A phenylalanine sits on a helix of the bifunctional protein PyrR from Thermotogota, offering its oily ring to a binder. Nearby are a loop and a helix rich in acidic side chains. Here a 76-residue minibinder lays two helices across that site.

The target sequence: MNLKNLHTIIEPEQFRKILKRMYFELMEKLKDSEDFAVVGIQRGGVYLADRLKKIAFENGFELPTGKVDITFYRDDTFYRLEQPHVKETQIDFDVTGKTIILCDDVIFTGRTVRAAIDEIFDYGRPKRIILVTFIDRGHRELPIQPDVCGKTVPTRMKEQIVVHFKEENGTDRVEIGVME

The starting binder: NEELIERIKRLRAAIYLARKKIRRVQKRIAELESREQTEEDREDIRRLRRRLRFFQEVLADLKRRLRETIRKLRAA

The two are predicted to dock like this:
Amino acid sequence: MNLKNLHTIIEPEQFRKILKRMYFELMEKLKDSEDFAVVGIQRGGVYLADRLKKIAFENGFELPTGKVDITFYRDDTFYRLEQPHVKETQIDFDVTGKTIILCDDVIFTGRTVRAAIDEIFDYGRPKRIILVTFIDRGHRELPIQPDVCGKTVPTRMKEQIVVHFKEENGTDRVEIGVME
Amino acid sequence: NEELIERIKRLRAAIYLARKKIRRVQKRIAELESREQTEEDREDIRRLRRRLRFFQEVLADLKRRLRETIRKLRAA
Repeated sequence: MNLKNLHTIIEPEQFRKILKRMYFELMEKLKDSEDFAVVGIQRGGVYLADRLKKIAFENGFELPTGKVDITFYRDDTFYRLEQPHVKETQIDFDVTGKTIILCDDVIFTGRTVRAAIDEIFDYGRPKRIILVTFIDRGHRELPIQPDVCGKTVPTRMKEQIVVHFKEENGTDRVEIGVME
Repeated sequence: NEELIERIKRLRAAIYLARKKIRRVQKRIAELESREQTEEDREDIRRLRRRLRFFQEVLADLKRRLRETIRKLRAA
């Protein structure tokens, strides 16, 4: 994949303000009595989950955090590549009866989210799943919508959104580019 | 051939993780079968058995790809 004409659409200051707003919006949806954990979809979703965990800790909450890989379920990528890049699913807590905060950096068709939900149910029966995404780029193919969304950025089919987390890329920002 | 060697490494990693997933699903089934079952538990067991078959098929495919890639490397 070769992206051209990359430019920044969310600068670091705005990025961090969006994260804080997302956290408080999420807390408004959670009941005080709920038992909850955060699960990030590898890789960008894991960074988002870790950021929400950090903000929660700064506000007096400690959140169990896990991560899921969905590579085995991506038939459009998995079976076309000679060398699939599979990552580890790690859920070291009991999901049964919990509210699971499922995180992804970008929602597109919804197929990645569906696969992640399937992966979570292999570990138990959560009470409910709340979907949190940083960017919604449109083009849904399934009836799946985030409960908390950082920003809606409608894209053309050939456009791609790149979310940069400081932990991976040295800065917090969002870019858009054209796939050629 | 560096490309084939890298491919083998990734396939072996994927095989490891597929086996780990199979063991996780088997453990979950055993947990549910070891207790008095609700109807929800029976639904979960049925789902997990379908998931188990799926991952067993994935594992078989990965092993086939690994054998083919090793064969290509030895012929090079």

Every structure and every shift in binding here is computed, and none is confirmed by measurement. Each design is compared with the parent sequence, the best so far. Edited positions belong to the binder, and the residues they touch belong to the target.

## Methionine at 65

In helix 2, R65 hydrogen-bonds to the target backbone at F78, Y79 and L81. Does R to M at position 65 improve recognition? No, predicted recognition is unaffected. Methionine trades those bonds for contact with R80, suggesting they are replaceable.

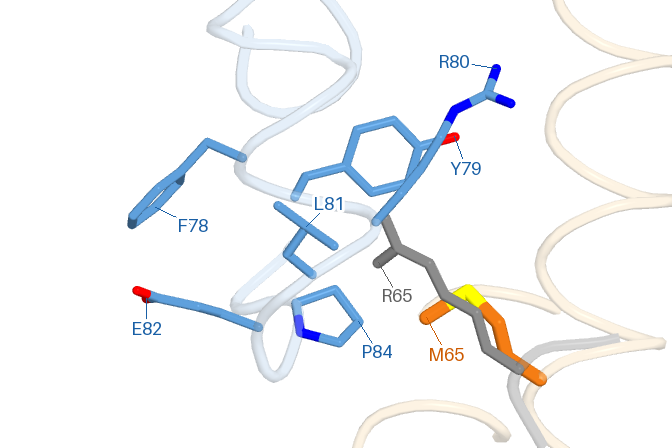
R to M at position 65 near target F78 to L81, with the old side chain gray, the new orange and target residues blue. Each close-up shows one of several predicted models, with close polar atoms joined by dashes; only those that persist from model to model count as bonds in the text.

## Asparagine at 25

In helix 1, V25 only grazes D122. Might V to N at position 25 weaken binding? No, predicted binding is similar. Asparagine stays just as peripheral.

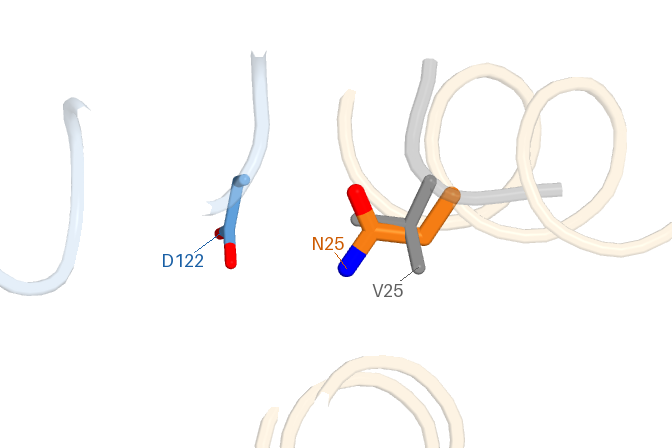
V to N at position 25, beside target D122.

## Aspartate at 40

In helix 2, E40 rests against R125. What affinity change is expected from E to D at position 40? None to speak of. The shorter acid still reaches R125.

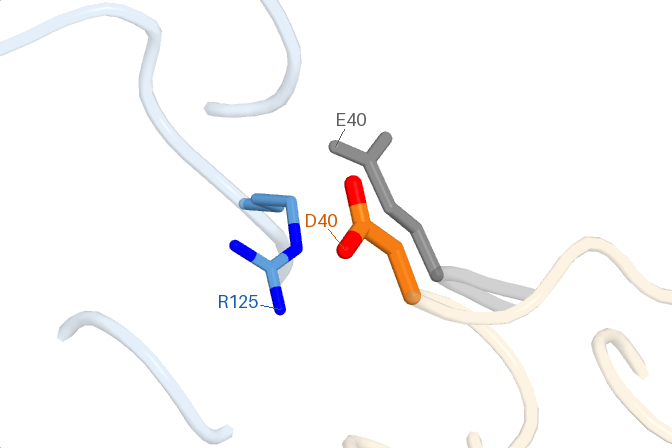
E to D at position 40, beside target R125.

## Methionine at 3

Early in helix 1, E3 brushes Q83. Does E to M at position 3 strengthen, weaken or preserve binding? It preserves it, by this prediction. Methionine finds no lasting partner on the target.

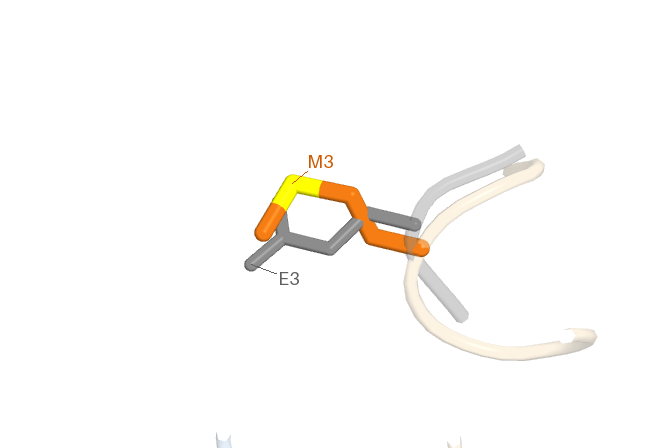
E to M at position 3, with no target residue close enough to draw.

## Histidine at 24

In helix 1, R24 lies against Y123. Would you expect R to H at position 24 to help engagement? Yes, it is predicted to help, and the edit joins the parent sequence.

Histidine keeps the Y123 contact and adds a hydrogen bond to the backbone of D122, although binder L48 loses touch with that aspartate. A compact, polar ring may suit this spot because it can pack and bond at once.

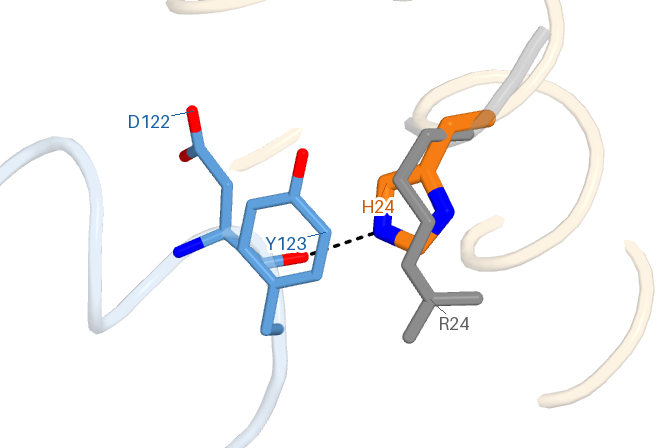
R to H at position 24, beside target D122 and Y123.

## Glutamines at 65 and 76

R65 now hydrogen-bonds only to the backbone of L81, while the terminal A76 has no steady partner. What do R to Q at position 65 and A to Q at position 76 do? They leave predicted binding unchanged. Q65 merely skims F78 and Q76 stays free, so the backbone bond looks dispensable.

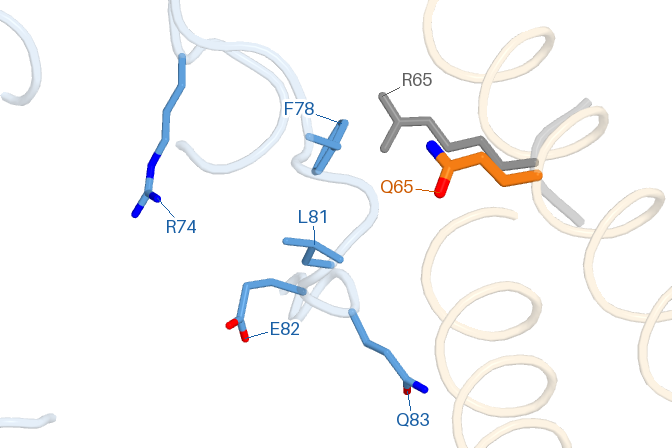
R to Q at position 65, near target F78 and L81.

## Leucine at 18, glutamine at 65

In helix 1, A18 touches the target's phenylalanine, F72, while R65 still bonds to L81. Do A to L at position 18 and R to Q at position 65 improve recognition? Yes, predicted recognition improves greatly, and both edits carry forward.

L18 puts a larger hydrophobic side chain against F72, and Q65 makes no steady contact. Binder K21 gives up its salt bridge with D122, gaining contact with F72 and a hydrogen bond to T89. Fuller burial of the ring is a plausible cause, since glutamine at 65 brings no gain in the previous design, but leucine is not tested alone.

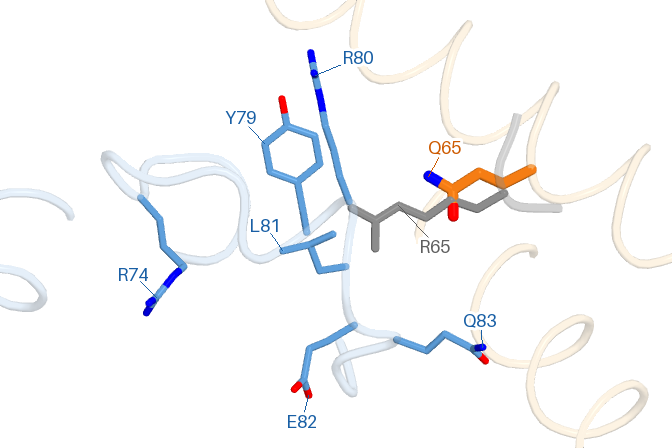
R to Q at position 65, near target R74 and Y79 to Q83.

## Threonine at 7, tryptophan at 65

In helix 1, R7 leans on Q83, while Q65 is unengaged. Might R to T at position 7 and Q to W at position 65 weaken binding? No, similar binding is expected. Threonine hydrogen-bonds to Q83, and tryptophan meets L81, E82 and P84. The contacts don't explain why these additions bring no gain.

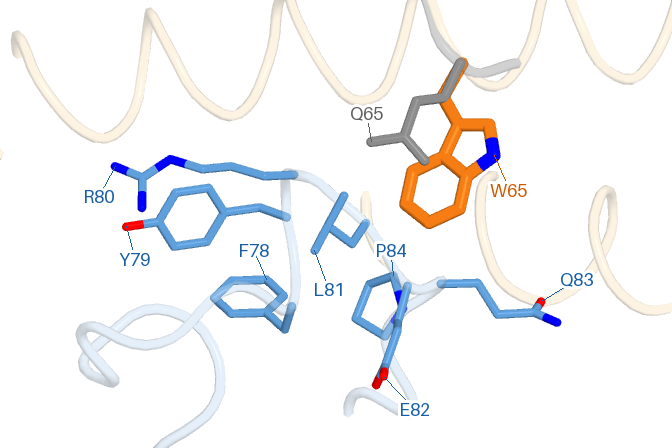
Q to W at position 65, near target L81, E82 and P84.

## Lysine at 40

E40 still rests against R125. What affinity change is expected from E to K at position 40? Essentially none. Lysine also touches R125 despite the reversed charge, so charge seems to matter little here.

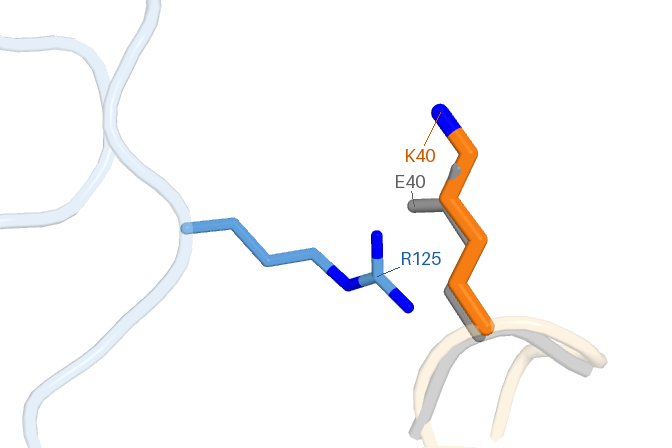
E to K at position 40, beside target R125.

## Proline at 17, lysine at 47

L17 in helix 1 covers V86 and K87. R47 in helix 2 touches F121, bonds to its backbone and pairs with D122. Do L to P at position 17 and R to K at position 47 strengthen, weaken or preserve binding? They weaken it, by this prediction.

Proline keeps only V86, while lysine forms salt bridges with D118 and D122 but loses F121. Proline lacks the backbone NH a helix relies on and may distort it, though either edit could be responsible.

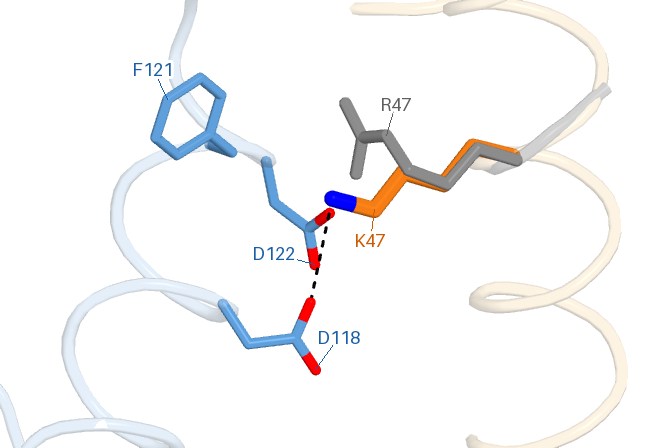
R to K at position 47, beside target D118, F121 and D122.

## Serine at 7

R7 touches Q83 in the parent sequence. Would you expect R to S at position 7 to help? No, modelled engagement seems unaffected. Serine hydrogen-bonds to Q83, so a small polar group apparently serves as well as a long one.

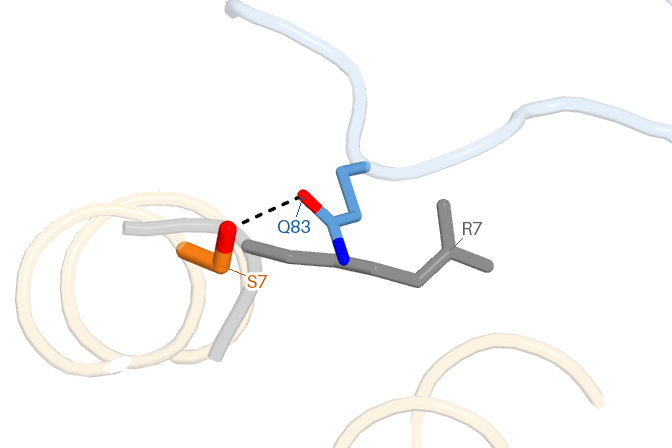
R to S at position 7, beside target Q83.

## Proline at 10, asparagine at 51

R10 in helix 1 touches Q83 and hydrogen-bonds to H85. R51 in helix 2 lies on Y73 and forms salt bridges with D118 and D122. What do R to P at position 10 and R to N at position 51 do? They impair predicted binding.

Proline only touches H85, and asparagine offers just a hydrogen bond to D122. A strained helix, the loss of positive charge facing the acidic patch, or both could explain the drop.

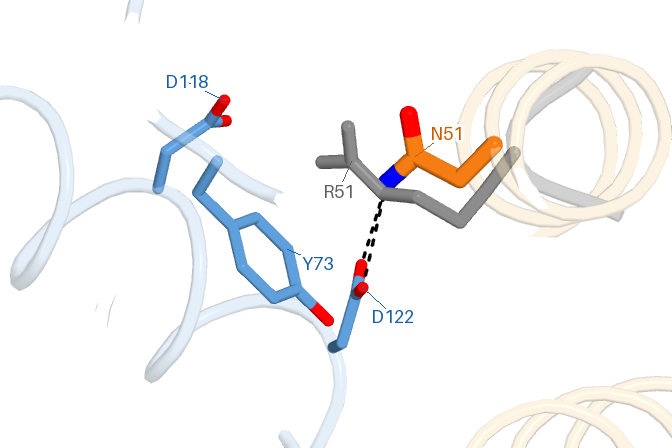
R to N at position 51, beside target Y73, D118 and D122.

## Methionine at 24, glutamine at 40

H24 engages Y123 and the D122 backbone, and E40 meets R125. Do H to M at position 24 and E to Q at position 40 improve recognition? No, predicted recognition holds level.

Methionine nestles against D122 and Y123, glutamine keeps R125, and binder R28 gains contact with Y123. Packing may make up for the lost hydrogen bond.

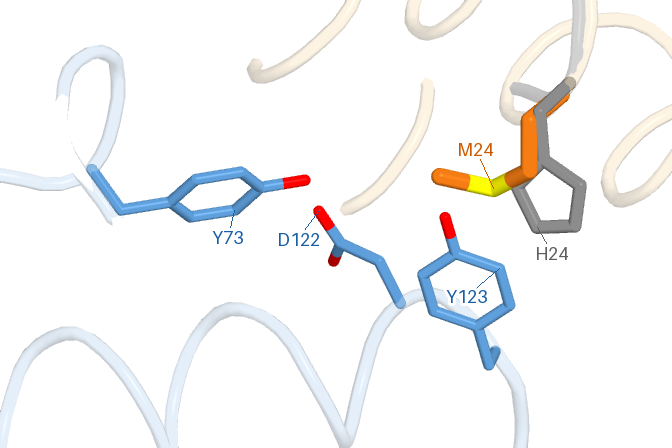
H to M at position 24, near target Y73, D122 and Y123.

## Alanine at 18, arginine at 21

L18 and K21 both press on F72. The lysine also touches Y73, hydrogen-bonds to T89 and pairs with E119. Might L to A at position 18 and K to R at position 21 weaken binding? Yes, far poorer binding is expected.

Alanine still touches F72, but arginine retains only E119. Binder L62 also loses F72, although binder F54 gains it. A looser fit around the ring is a likely reason, but the two edits cannot be separated here.

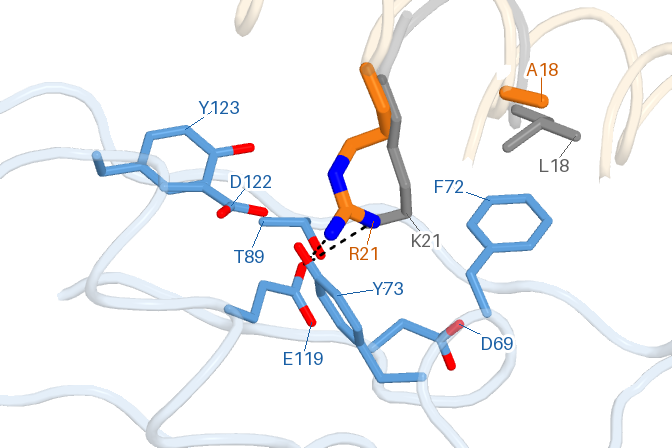
L to A at position 18 and K to R at position 21, near target F72, Y73, T89 and E119.

## Aspartate at 28, glutamine at 62

R28 in helix 1 skirts D122, Y123 and G124, while L62 in helix 2 sits against F72. What affinity change is expected from R to D at position 28 and L to Q at position 62? A large decrease.

The binder cannot be placed reliably, so its new contacts are unknown. Aspartate might repel the acidic patch, and polar glutamine might cover F72 poorly.

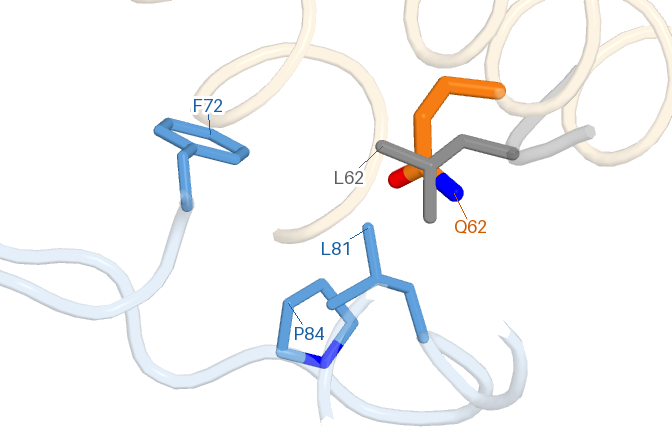
L to Q at position 62, with target F72, L81 and P84.

## Asparagine at 10

R10 contacts Q83 and H85. Does R to N at position 10 strengthen, weaken or preserve binding? It is predicted to preserve it. Asparagine keeps the hydrogen bond to H85, which may be enough here.

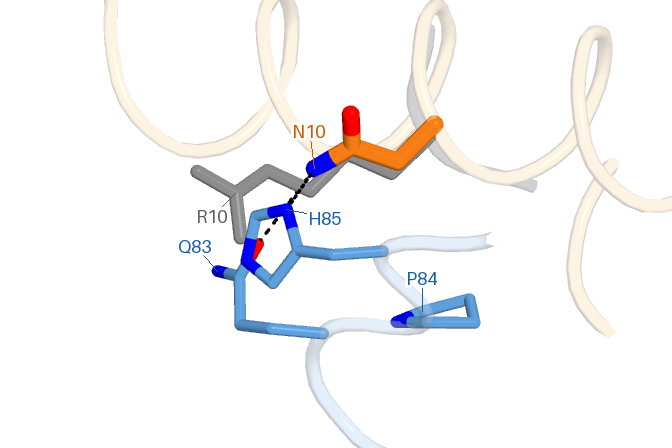
R to N at position 10, beside target Q83, P84 and H85.

## Tyrosine at 54

In helix 2, F54 rests on Y79. Would you expect F to Y at position 54 to help? No, predicted engagement is about the same. Tyrosine meets F78 instead, apparently an even exchange of aromatic partners.

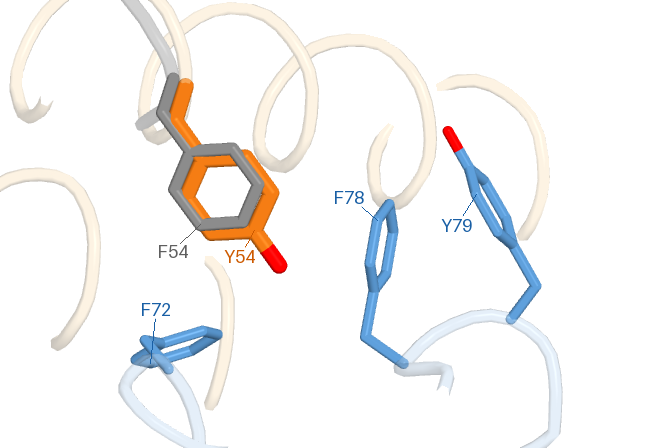
F to Y at position 54, near target F72, F78 and Y79.

## What this target wants

The best design combines A to L at position 18, R to H at position 24 and R to Q at position 65. It is predicted to bind far better than the start, with a confidently modelled interface.

Its sequence: NEELIERIKRLRAAIYLLRKKIRHVQKRIAELESREQTEEDREDIRRLRRRLRFFQEVLADLKRQLRETIRKLRAA

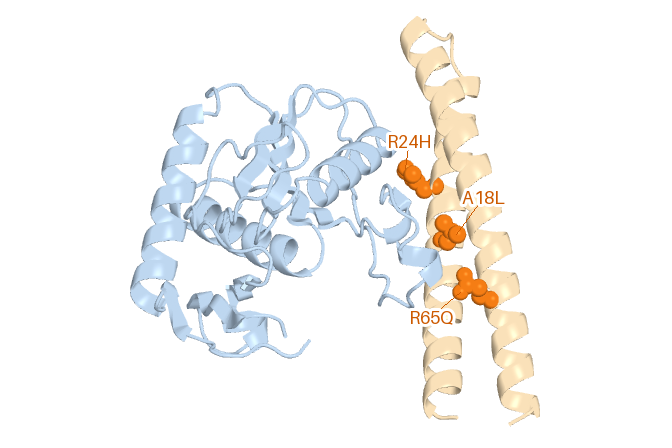
The final complex, with the target pale blue, the binder pale orange and side chains that differ from the start as orange spheres.

The predictions favor hydrophobic cover for target F72, supplied by binder L18, F55, V58 and L62. They also favor lysine at 21, which touches that ring while reaching T89 and E119. Facing the acidic D118 and D122, the favored design keeps arginines at binder positions 47 and 51. At 24, histidine beats arginine against D122 and Y123, and methionine appears to serve too.

Binder positions 7, 40 and 65 tolerate varied side chains, and 10 accepts asparagine. The warnings all come from paired edits, so each is tentative: the predictions favor keeping proline out of helix 1, preserving positive charge near the acidic patch, and avoiding smaller or more polar replacements for the leucines against F72.